How does an antibody grip a surface where greasy side chains sit right beside acidic ones? Leucine and methionine are comfortable buried, while aspartate needs water or a polar partner. That is the problem posed by this site on the lactose transporter subunit IIB from the Brachybacterium phosphotransferase system (PTS).

Target sequence: MRTIAVITSVGSTTSTLIAARIRDHFADQGRDVRVDRYTVMDLLSTDVSADVAVSTLELPTSLGMPVVSGMPLVLETSPDRTLEEIAHHLDQLDPSDR

Starting antibody Fv: VH: EVQLLESGGGLVQPGGSLRLSCAASGFDDYVIAMNWVRQAPGKGLEWVSSILVYDGSTYYADSLKGRFTISRDNSKNTLYLQMNSLRAEDTAVYYCARNGPNQEFIWGQGTLVTVSS VL: QSVLTQPPSASGTPGQRVTISCTGTSSDSDRRSLVSWYQQLPGTAPKLLIYGNKRPPSGVPNRFSGSKSGTSASLAISGLRSEDFADYYCGTFDKSEAKTVFGGGTRLEIK

Predicted starting complex, target first:
Amino acid sequence: MRTIAVITSVGSTTSTLIAARIRDHFADQGRDVRVDRYTVMDLLSTDVSADVAVSTLELPTSLGMPVVSGMPLVLETSPDRTLEEIAHHLDQLDPSDR
Amino acid sequence: EVQLLESGGGLVQPGGSLRLSCAASGFDDYVIAMNWVRQAPGKGLEWVSSILVYDGSTYYADSLKGRFTISRDNSKNTLYLQMNSLRAEDTAVYYCARNGPNQEFIWGQGTLVTVSS
Amino acid sequence: QSVLTQPPSASGTPGQRVTISCTGTSSDSDRRSLVSWYQQLPGTAPKLLIYGNKRPPSGVPNRFSGSKSGTSASLAISGLRSEDFADYYCGTFDKSEAKTVFGGGTRLEIK
């Protein structure tokens, strides 16, 4: 099962909206994904590990996973392109990789 | 490669004030919080204060509340600690530190504050 | 409110392996809290040794390793050398109080 981390400055309506849109998109495709929500304080206190991060913040590459901007999902400026970018990162993982 | 350099330490009488500065350079990494940590002679590390980069929220050790003020100048990437009503027990080396993802805590070189009559 | 407890001292001989413990007080969030380790050589500033429980920063030899199980974290140093004589601190971030917490430090003696 592939995992997606949604990262925002605070845990609120924005992070819930982003997570819901991602879950709905992959459910409509029949794909099984887990979407977990985190805040920037969580990055100090927990090990955030996912196949891709979707963030409303600029995050460093040293985070250890690809980062996709979540702002188009909030602003509805290019939601389909953002969802396709997320899917692209998941598709680049070898299906036999755990 | 983050580099942190503290300044502004020195000798001050009890009840006095001092302002510490920390110049940060070499930012290629994400910074979540900037910190002051102190170490009294022969003692361990004691967290003093933090400021969150994203919203400027500030936090202080309970024992220091009201006497110290952390602030940040975004345009100069400089961290400050305003210390008022200084006491002998505030004598310590004061370190600037930055906190990044996964608890990546990077230290400066420290500046000595001595509070003595 | 978090407290990190370290033994005040540890010792070993050159070439051996030593572990230094760091034990937190418990909540379910403390089990997931990340622990970092710092080396402080005599007369110097602390230096990051391990972060994120087990991640080495650039330039730290792989004979330094970290692990965490529940509320207990460990720093392991293998192939002990005389230059490993230092104080070692663990640290964590207490999300509930938004503060950084340090252990009391462990003085490592090399015989």

The structures and binding effects here are all model predictions, and experiments might disagree. Numbering runs sequentially along each chain, not by an antibody scheme. Antibody residues are labelled heavy-chain or light-chain, and the rest belong to the target. Each trial is compared with the parent, the best design so far.

## Trial 1: Light-chain 32

Light-chain Arg32 only grazes target Ser45 and Thr46. What does Arg32 to Lys do?

Prediction: Binding is essentially unchanged, and the parent stays. Lysine keeps the charge and the same faint contacts, so arginine's particular shape probably matters little here.

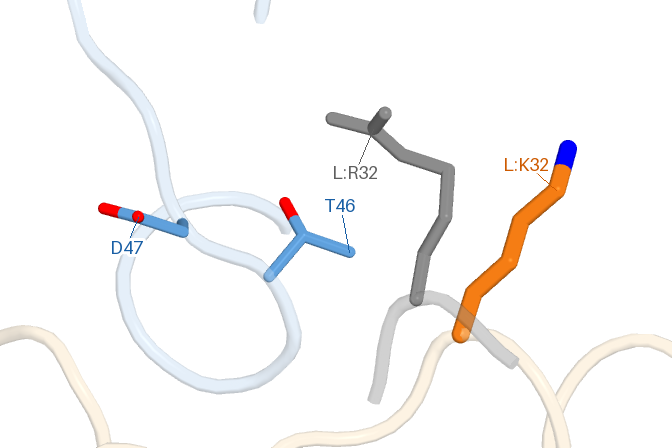
Light-chain Arg32 to Lys near target Thr46 and Asp47, with the old side chain gray, the new one orange and the target's residues blue. Here and below, any dashes link polar atoms that lie close in one sampled model; a bond that most other predictions lack is treated as absent in the text.

## Trial 2: Heavy-chain 102

Heavy-chain Asn102, in CDR-H3, makes a backbone-to-backbone hydrogen bond with target Leu43. How does Asn102 to Glu fare?

Prediction: It underperforms badly in silico and is discarded. No reliable binding pose emerges, but repulsion between the new carboxylate and nearby Asp47 is a plausible cause.

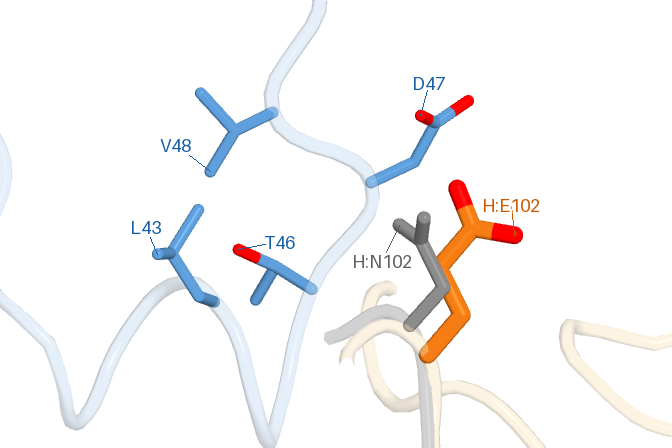
Heavy-chain Asn102 to Glu beside target Leu43, Asp47 and Val48.

## Trial 3: CDR-H3 and CDR-L2

Heavy-chain Asn99 packs against target Leu44, heavy-chain Gln103 brushes Leu43 and Leu44, and light-chain Arg55 forms a salt bridge with Asp47. What follows from Asn99 to Val, Gln103 to Trp and Arg55 to Asp?

Prediction: The set is strongly deleterious and is dropped, with no dependable pose. Facing Asp47 with another acid is a likely liability, though any of the three could contribute.

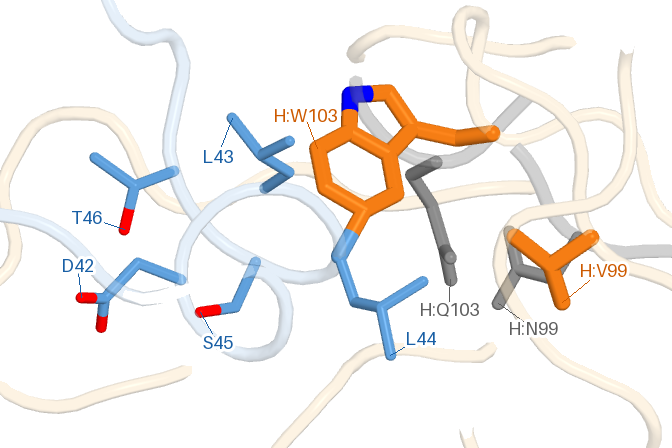
Heavy-chain Gln103 to Trp and Asn99 to Val near target Leu43, Leu44 and Ser45.

## Trial 4: CDR-H1 and CDR-L2

Heavy-chain Tyr30 rests on target Glu58, Leu59 and Pro60, and heavy-chain Ile32 on Leu43 and Leu44. What about Tyr30 to Met and Ile32 to Val, with light-chain Arg55 to Met at the Asp47 salt bridge?

Prediction: Binding is reduced, so the parent stands. The pose is uncertain. Methionine cannot form that salt bridge and valine offers the leucines less surface, but these possible costs cannot be separated.

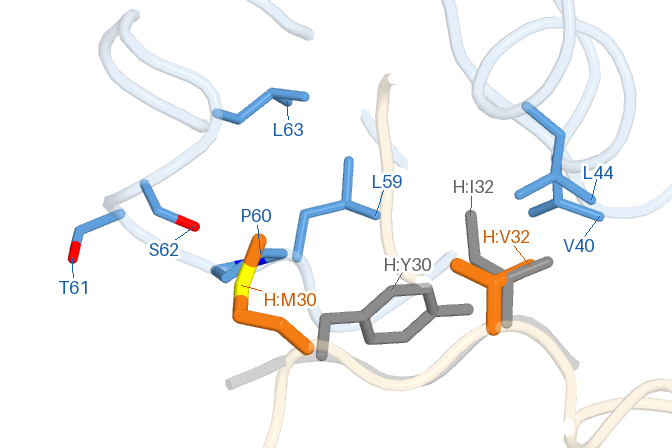
Heavy-chain Tyr30 to Met and Ile32 to Val, laid onto the parent's pose near target Leu44, Leu59 and Pro60.

## Trial 5: Three loops

Heavy-chain Tyr54 touches target Leu57, heavy-chain Asn102 bonds to the Leu43 backbone, and light-chain Lys95 lies against Met41 while pairing with Asp42. How do Tyr54 to Leu, Asn102 to Trp and Lys95 to Tyr do?

Prediction: The variant underperforms in silico and is set aside. Without a trustworthy pose, losing the charged partner for Asp42 is only one candidate explanation.

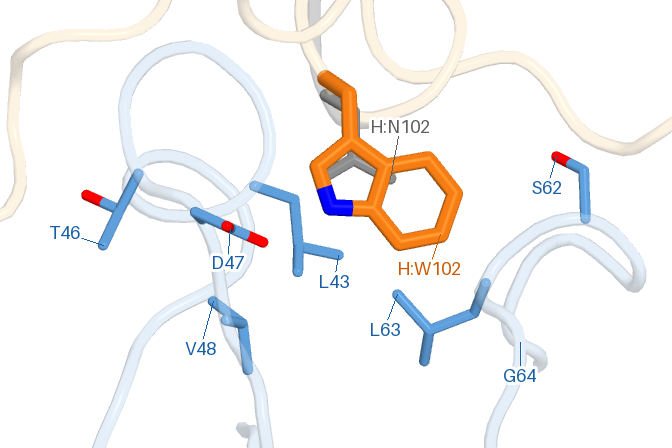
Heavy-chain Asn102 to Trp near target Leu43, Asp47 and Leu63.

## Trial 6: Heavy-chain 30

Heavy-chain Tyr30 covers target Glu58 through Pro60. What happens with Tyr30 to Leu?

Prediction: The substitution is about neutral and is not kept. Leucine touches Pro60 and Ser62 instead, suggesting that the aromatic ring is dispensable.

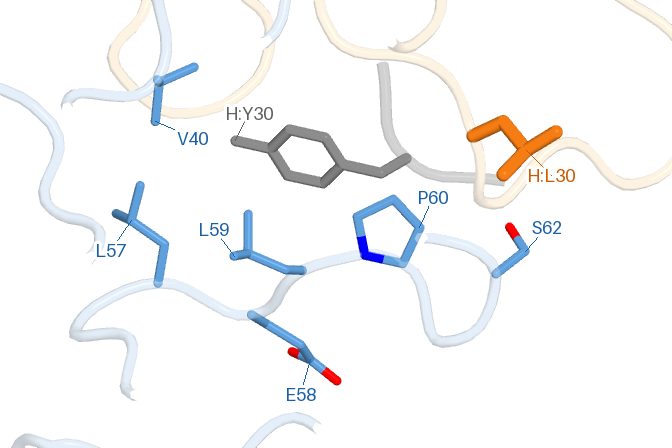
Heavy-chain Tyr30 to Leu beside target Glu58, Leu59, Pro60 and Ser62.

## Trial 7: Around the helix end

Heavy-chain Ile32 packs against target Leu43 and Leu44, which heavy-chain Gln103 skims. Light-chain Leu34 lies along Ser45, Thr46 and Asp47, with a backbone-to-backbone hydrogen bond to Ser45. What comes of Ile32 to Tyr, Gln103 to Glu and Leu34 to Ser?

Prediction: Binding is reduced and the set is dropped. No pose is convincing, so crowding by tyrosine, the added acid and the loss of leucine's packing all remain suspects.

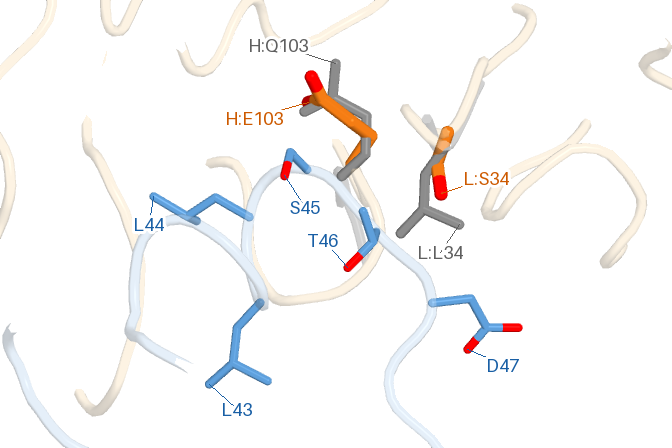
Light-chain Leu34 to Ser and heavy-chain Gln103 to Glu along target Leu43 through Asp47.

## Trial 8: Both CDR1 loops

Heavy-chain Tyr30 meets target Glu58 through Pro60, light-chain Ser33 grazes Ser45, and light-chain Leu34 spans Ser45 through Asp47. How do Tyr30 to Trp, Ser33 to Glu and Leu34 to Met compare?

Prediction: Together they are deleterious, leaving the parent in place. Methionine preserves leucine's contacts and glutamate still only grazes Ser45, while tryptophan reaches just Pro60. Reduced packing or extra negative charge near an acidic site may be responsible.

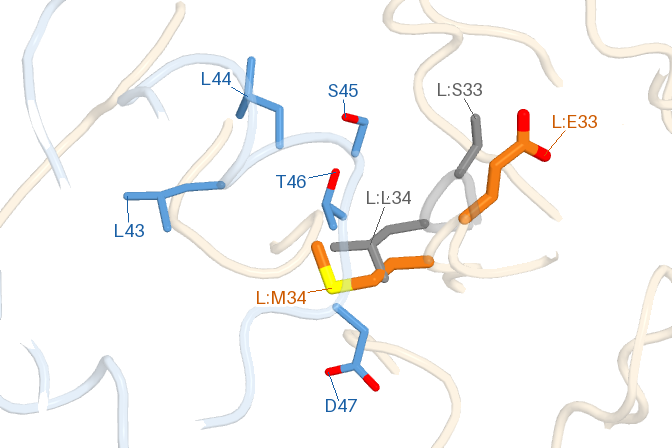
Light-chain Leu34 to Met and Ser33 to Glu near target Ser45, Thr46 and Asp47.

## Trial 9: Ring, amide and base

Heavy-chain Tyr54 contacts target Leu57, heavy-chain Asn99 contacts Leu44, and light-chain Arg55 pairs with Asp47. What is the effect of Tyr54 to Val, Asn99 to Asp and Arg55 to Lys?

Prediction: Binding is roughly unchanged, and nothing carries forward. Valine packs against Val40 instead, aspartate still meets Leu44, and lysine hardly reaches Asp47. The salt bridge itself may be dispensable while a positive charge remains nearby, or the changes may offset one another.

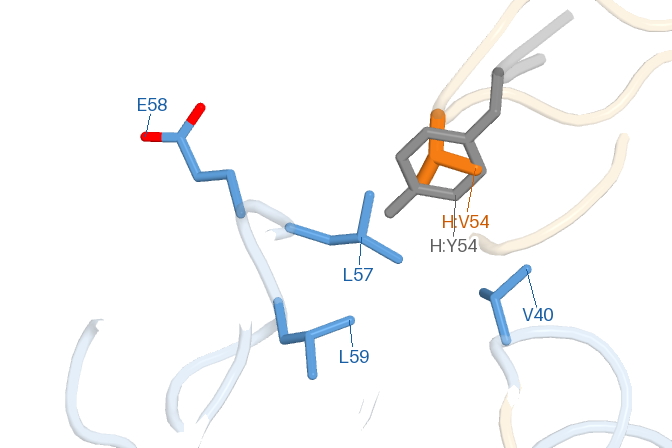
Heavy-chain Tyr54 to Val near target Val40 and Leu57.

## Trial 10: Across both chains

Heavy-chain Tyr30 lies on target Glu58 through Pro60, heavy-chain Asn102 bonds to Leu43, and light-chain Ser33 skims Ser45. What do Tyr30 to Lys, Asn102 to Thr and Ser33 to Tyr bring?

Prediction: The trio underperforms by a wide margin in silico and is discarded. There is no reliable pose, and so no contacts to explain the drop.

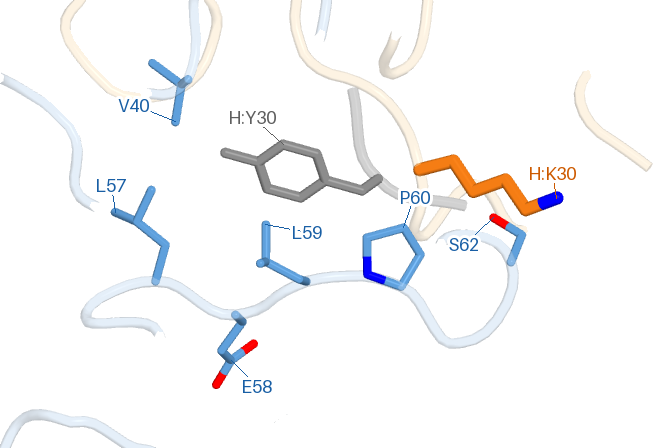
Heavy-chain Tyr30 to Lys, laid onto the parent's pose near target Glu58, Leu59 and Pro60.

## Trial 11: Heavy-chain 102

Heavy-chain Asn102 holds target Leu43 through its backbone. How does Asn102 to Arg fare?

Prediction: Binding is improved, and this becomes the parent. Arginine keeps the backbone bond, packs against Asp47 and forms a salt bridge with it, and hydrogen-bonds to the backbones of Val48 and Leu63. Its long reach and positive, donor-rich tip probably suit these acceptors, consistent with glutamate's poor showing.

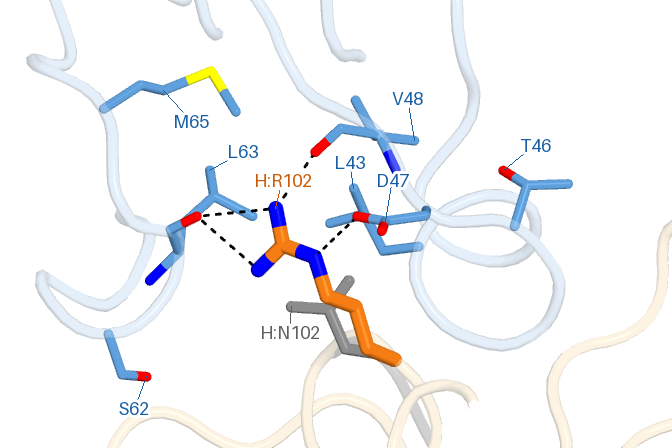
Heavy-chain Asn102 to Arg among target Leu43, Asp47, Val48 and Leu63.

## Trial 12: Light-chain 95

Light-chain Lys95 forms a salt bridge with target Asp42. What does Lys95 to Thr do?

Prediction: The substitution is deleterious, so lysine stays. Threonine hydrogen-bonds to Ser45 and heavy-chain Gln103 gains a backbone bond to Leu44, but the salt bridge disappears and heavy-chain Tyr54 leaves Leu57. The new bonds apparently cannot repay those losses.

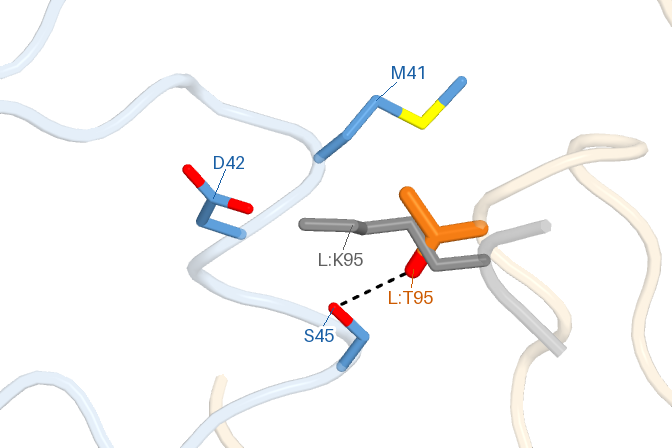
Light-chain Lys95 to Thr near target Met41, Asp42 and Ser45.

## Trial 13: CDR-H2 and CDR-L1

Heavy-chain Tyr54 now packs against target Val40 and Leu57 and hydrogen-bonds to the Glu58 backbone. Light-chain Ser33 grazes Ser45, and light-chain Leu34 bonds to its backbone. What about Tyr54 to Phe, Ser33 to Arg and Leu34 to Pro?

Prediction: This variant underperforms in silico and is dropped. Phenylalanine keeps only Val40, and arginine packs against Ser45. Proline, lacking a backbone NH, loses the Ser45 bond and also the Asp47 contact. Some contacts form elsewhere, but heavy-chain Arg102 loses its Leu43 bond and packing on Leu43 and Leu44 shifts, suggesting a disturbed hold on the helix end.

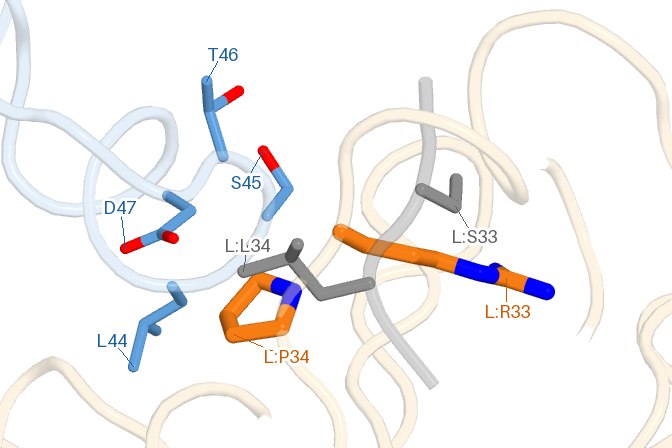
Light-chain Leu34 to Pro and Ser33 to Arg beside target Ser45, Thr46 and Asp47.

## Trial 14: Three more loop positions

Heavy-chain Tyr30 covers target Glu58 through Pro60, heavy-chain Leu52 just reaches Met41, and light-chain Ser33 brushes Ser45. What follows from Tyr30 to Ser, Leu52 to Met and Ser33 to Arg?

Prediction: The combination is beneficial and becomes the parent. Serine touches Pro60 and hydrogen-bonds to Ser62, flexible methionine packs against Met41, and arginine stays marginal. Either heavy-chain contact could help, though neither is tested alone.

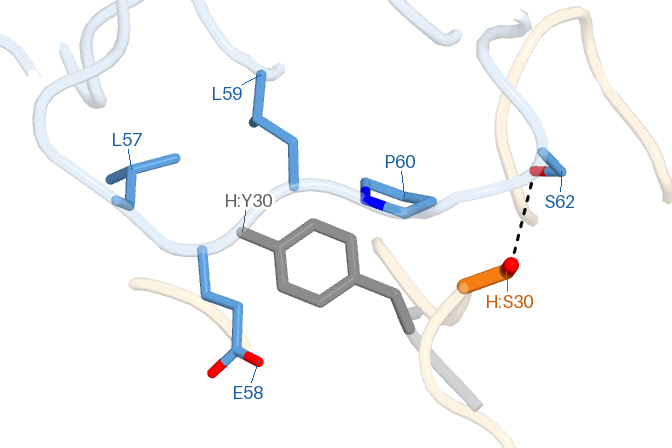
Heavy-chain Tyr30 to Ser near target Pro60 and Ser62.

## Trial 15: Interface and periphery

Heavy-chain Asp28 and light-chain Pro57 make no lasting target contact, while light-chain Leu34 lines Ser45 through Asp47. How do Asp28 to Thr, Pro57 to Ala and Leu34 to Val do?

Prediction: The variant outperforms the parent in silico and replaces it. Valine retains the Ser45 backbone bond and packs against Thr46 and Asp47, while threonine and alanine stay clear. Heavy-chain Asp29 gains Pro60 and a bond to the Thr61 backbone, and heavy-chain Tyr59 meets Met41, though heavy-chain Ser30 loses its Ser62 bond. The benefit may be indirect, through loop positioning.

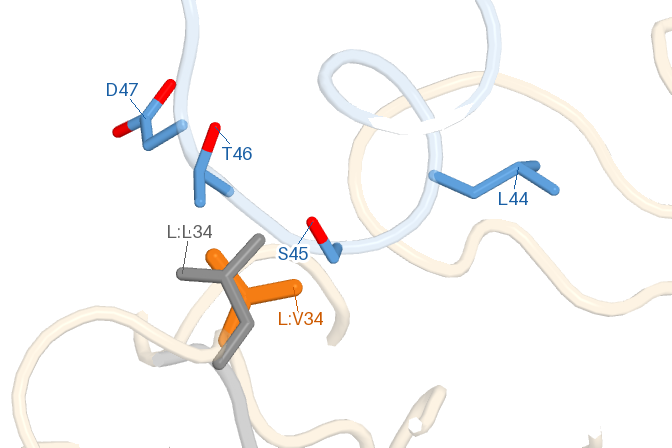
Light-chain Leu34 to Val beside target Ser45, Thr46 and Asp47.

## Trial 16: CDR-H1, CDR-H2 and CDR-L1

Heavy-chain Ile32 contacts target Leu43, Leu44 and Pro60, heavy-chain Tyr54 contacts Ser9, Val40 and Leu57, and light-chain Arg32 grazes Ser45 and Thr46. What comes of heavy-chain Ile32 to Leu and Tyr54 to His, with light-chain Arg32 to Lys?

Prediction: Binding is improved, and all three are kept. Each retains its partners and heavy-chain Glu104 loses a bond to Ser62, so the contacts do not explain the gain. The lysine was neutral alone earlier, which hints at a subtly better heavy-chain fit.

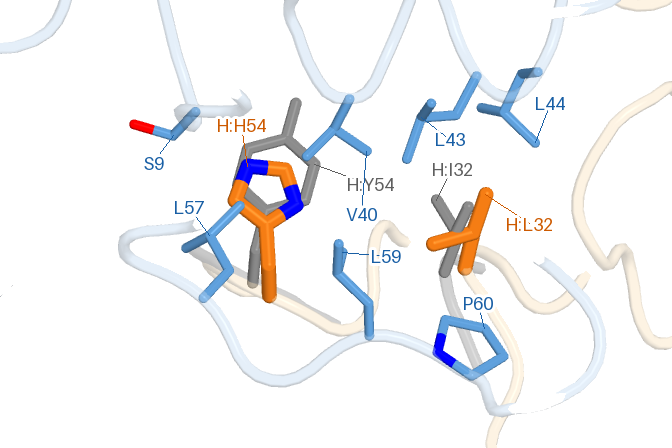
Heavy-chain Ile32 to Leu and Tyr54 to His near target Val40, Leu43, Leu44 and Leu57.

## What this target wants

The trial 16 design is the best overall, with a confidently modelled interface and predicted binding greatly improved over the start. It carries heavy-chain Thr28, Ser30, Leu32, Met52, His54 and Arg102, plus light-chain Lys32, Arg33, Val34 and Ala57.

Final design: VH: EVQLLESGGGLVQPGGSLRLSCAASGFTDSVLAMNWVRQAPGKGLEWVSSIMVHDGSTYYADSLKGRFTISRDNSKNTLYLQMNSLRAEDTAVYYCARNGPRQEFIWGQGTLVTVSS VL: QSVLTQPPSASGTPGQRVTISCTGTSSDSDRKRVVSWYQQLPGTAPKLLIYGNKRPASGVPNRFSGSKSGTSASLAISGLRSEDFADYYCGTFDKSEAKTVFGGGTRLEIK

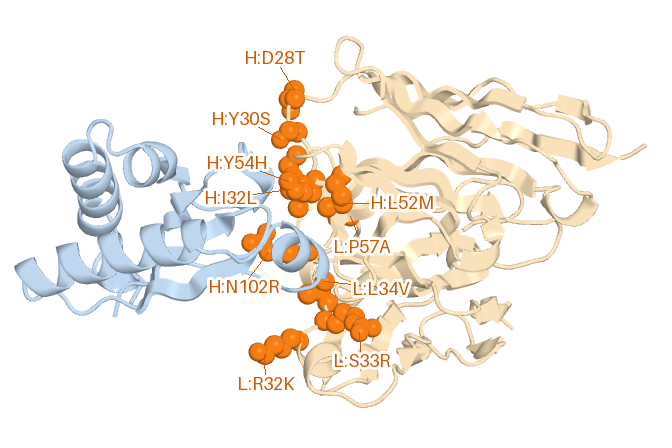
The final complex, with the target pale blue, the antibody pale orange and side chains that differ from the start shown as orange spheres.

The predictions favor positive partners for the target's acids. The clearest evidence, from single substitutions, supports heavy-chain Arg102 at Asp47 and light-chain Lys95 at Asp42. Light-chain 55, also facing Asp47, appears best left basic.

They also favor nonpolar cover for the greasy patch: heavy-chain Leu32 over Leu43 and Leu44, heavy-chain Met52 and Tyr59 with light-chain Phe93 around Met41, and heavy-chain Pro101 against Pro60 and Leu63. At the edge, a modest ring at heavy-chain 54 and a small residue at heavy-chain 30 fit well, though both arrive alongside other substitutions.

Finally, the predictions favor keeping the backbone bonds from heavy-chain 102 to Leu43 and from light-chain 34 to Ser45, with a compact hydrophobic side chain at the latter position. They argue against an acid at heavy-chain 102, against removing the charge at light-chain 95 and, more tentatively, against proline at light-chain 34.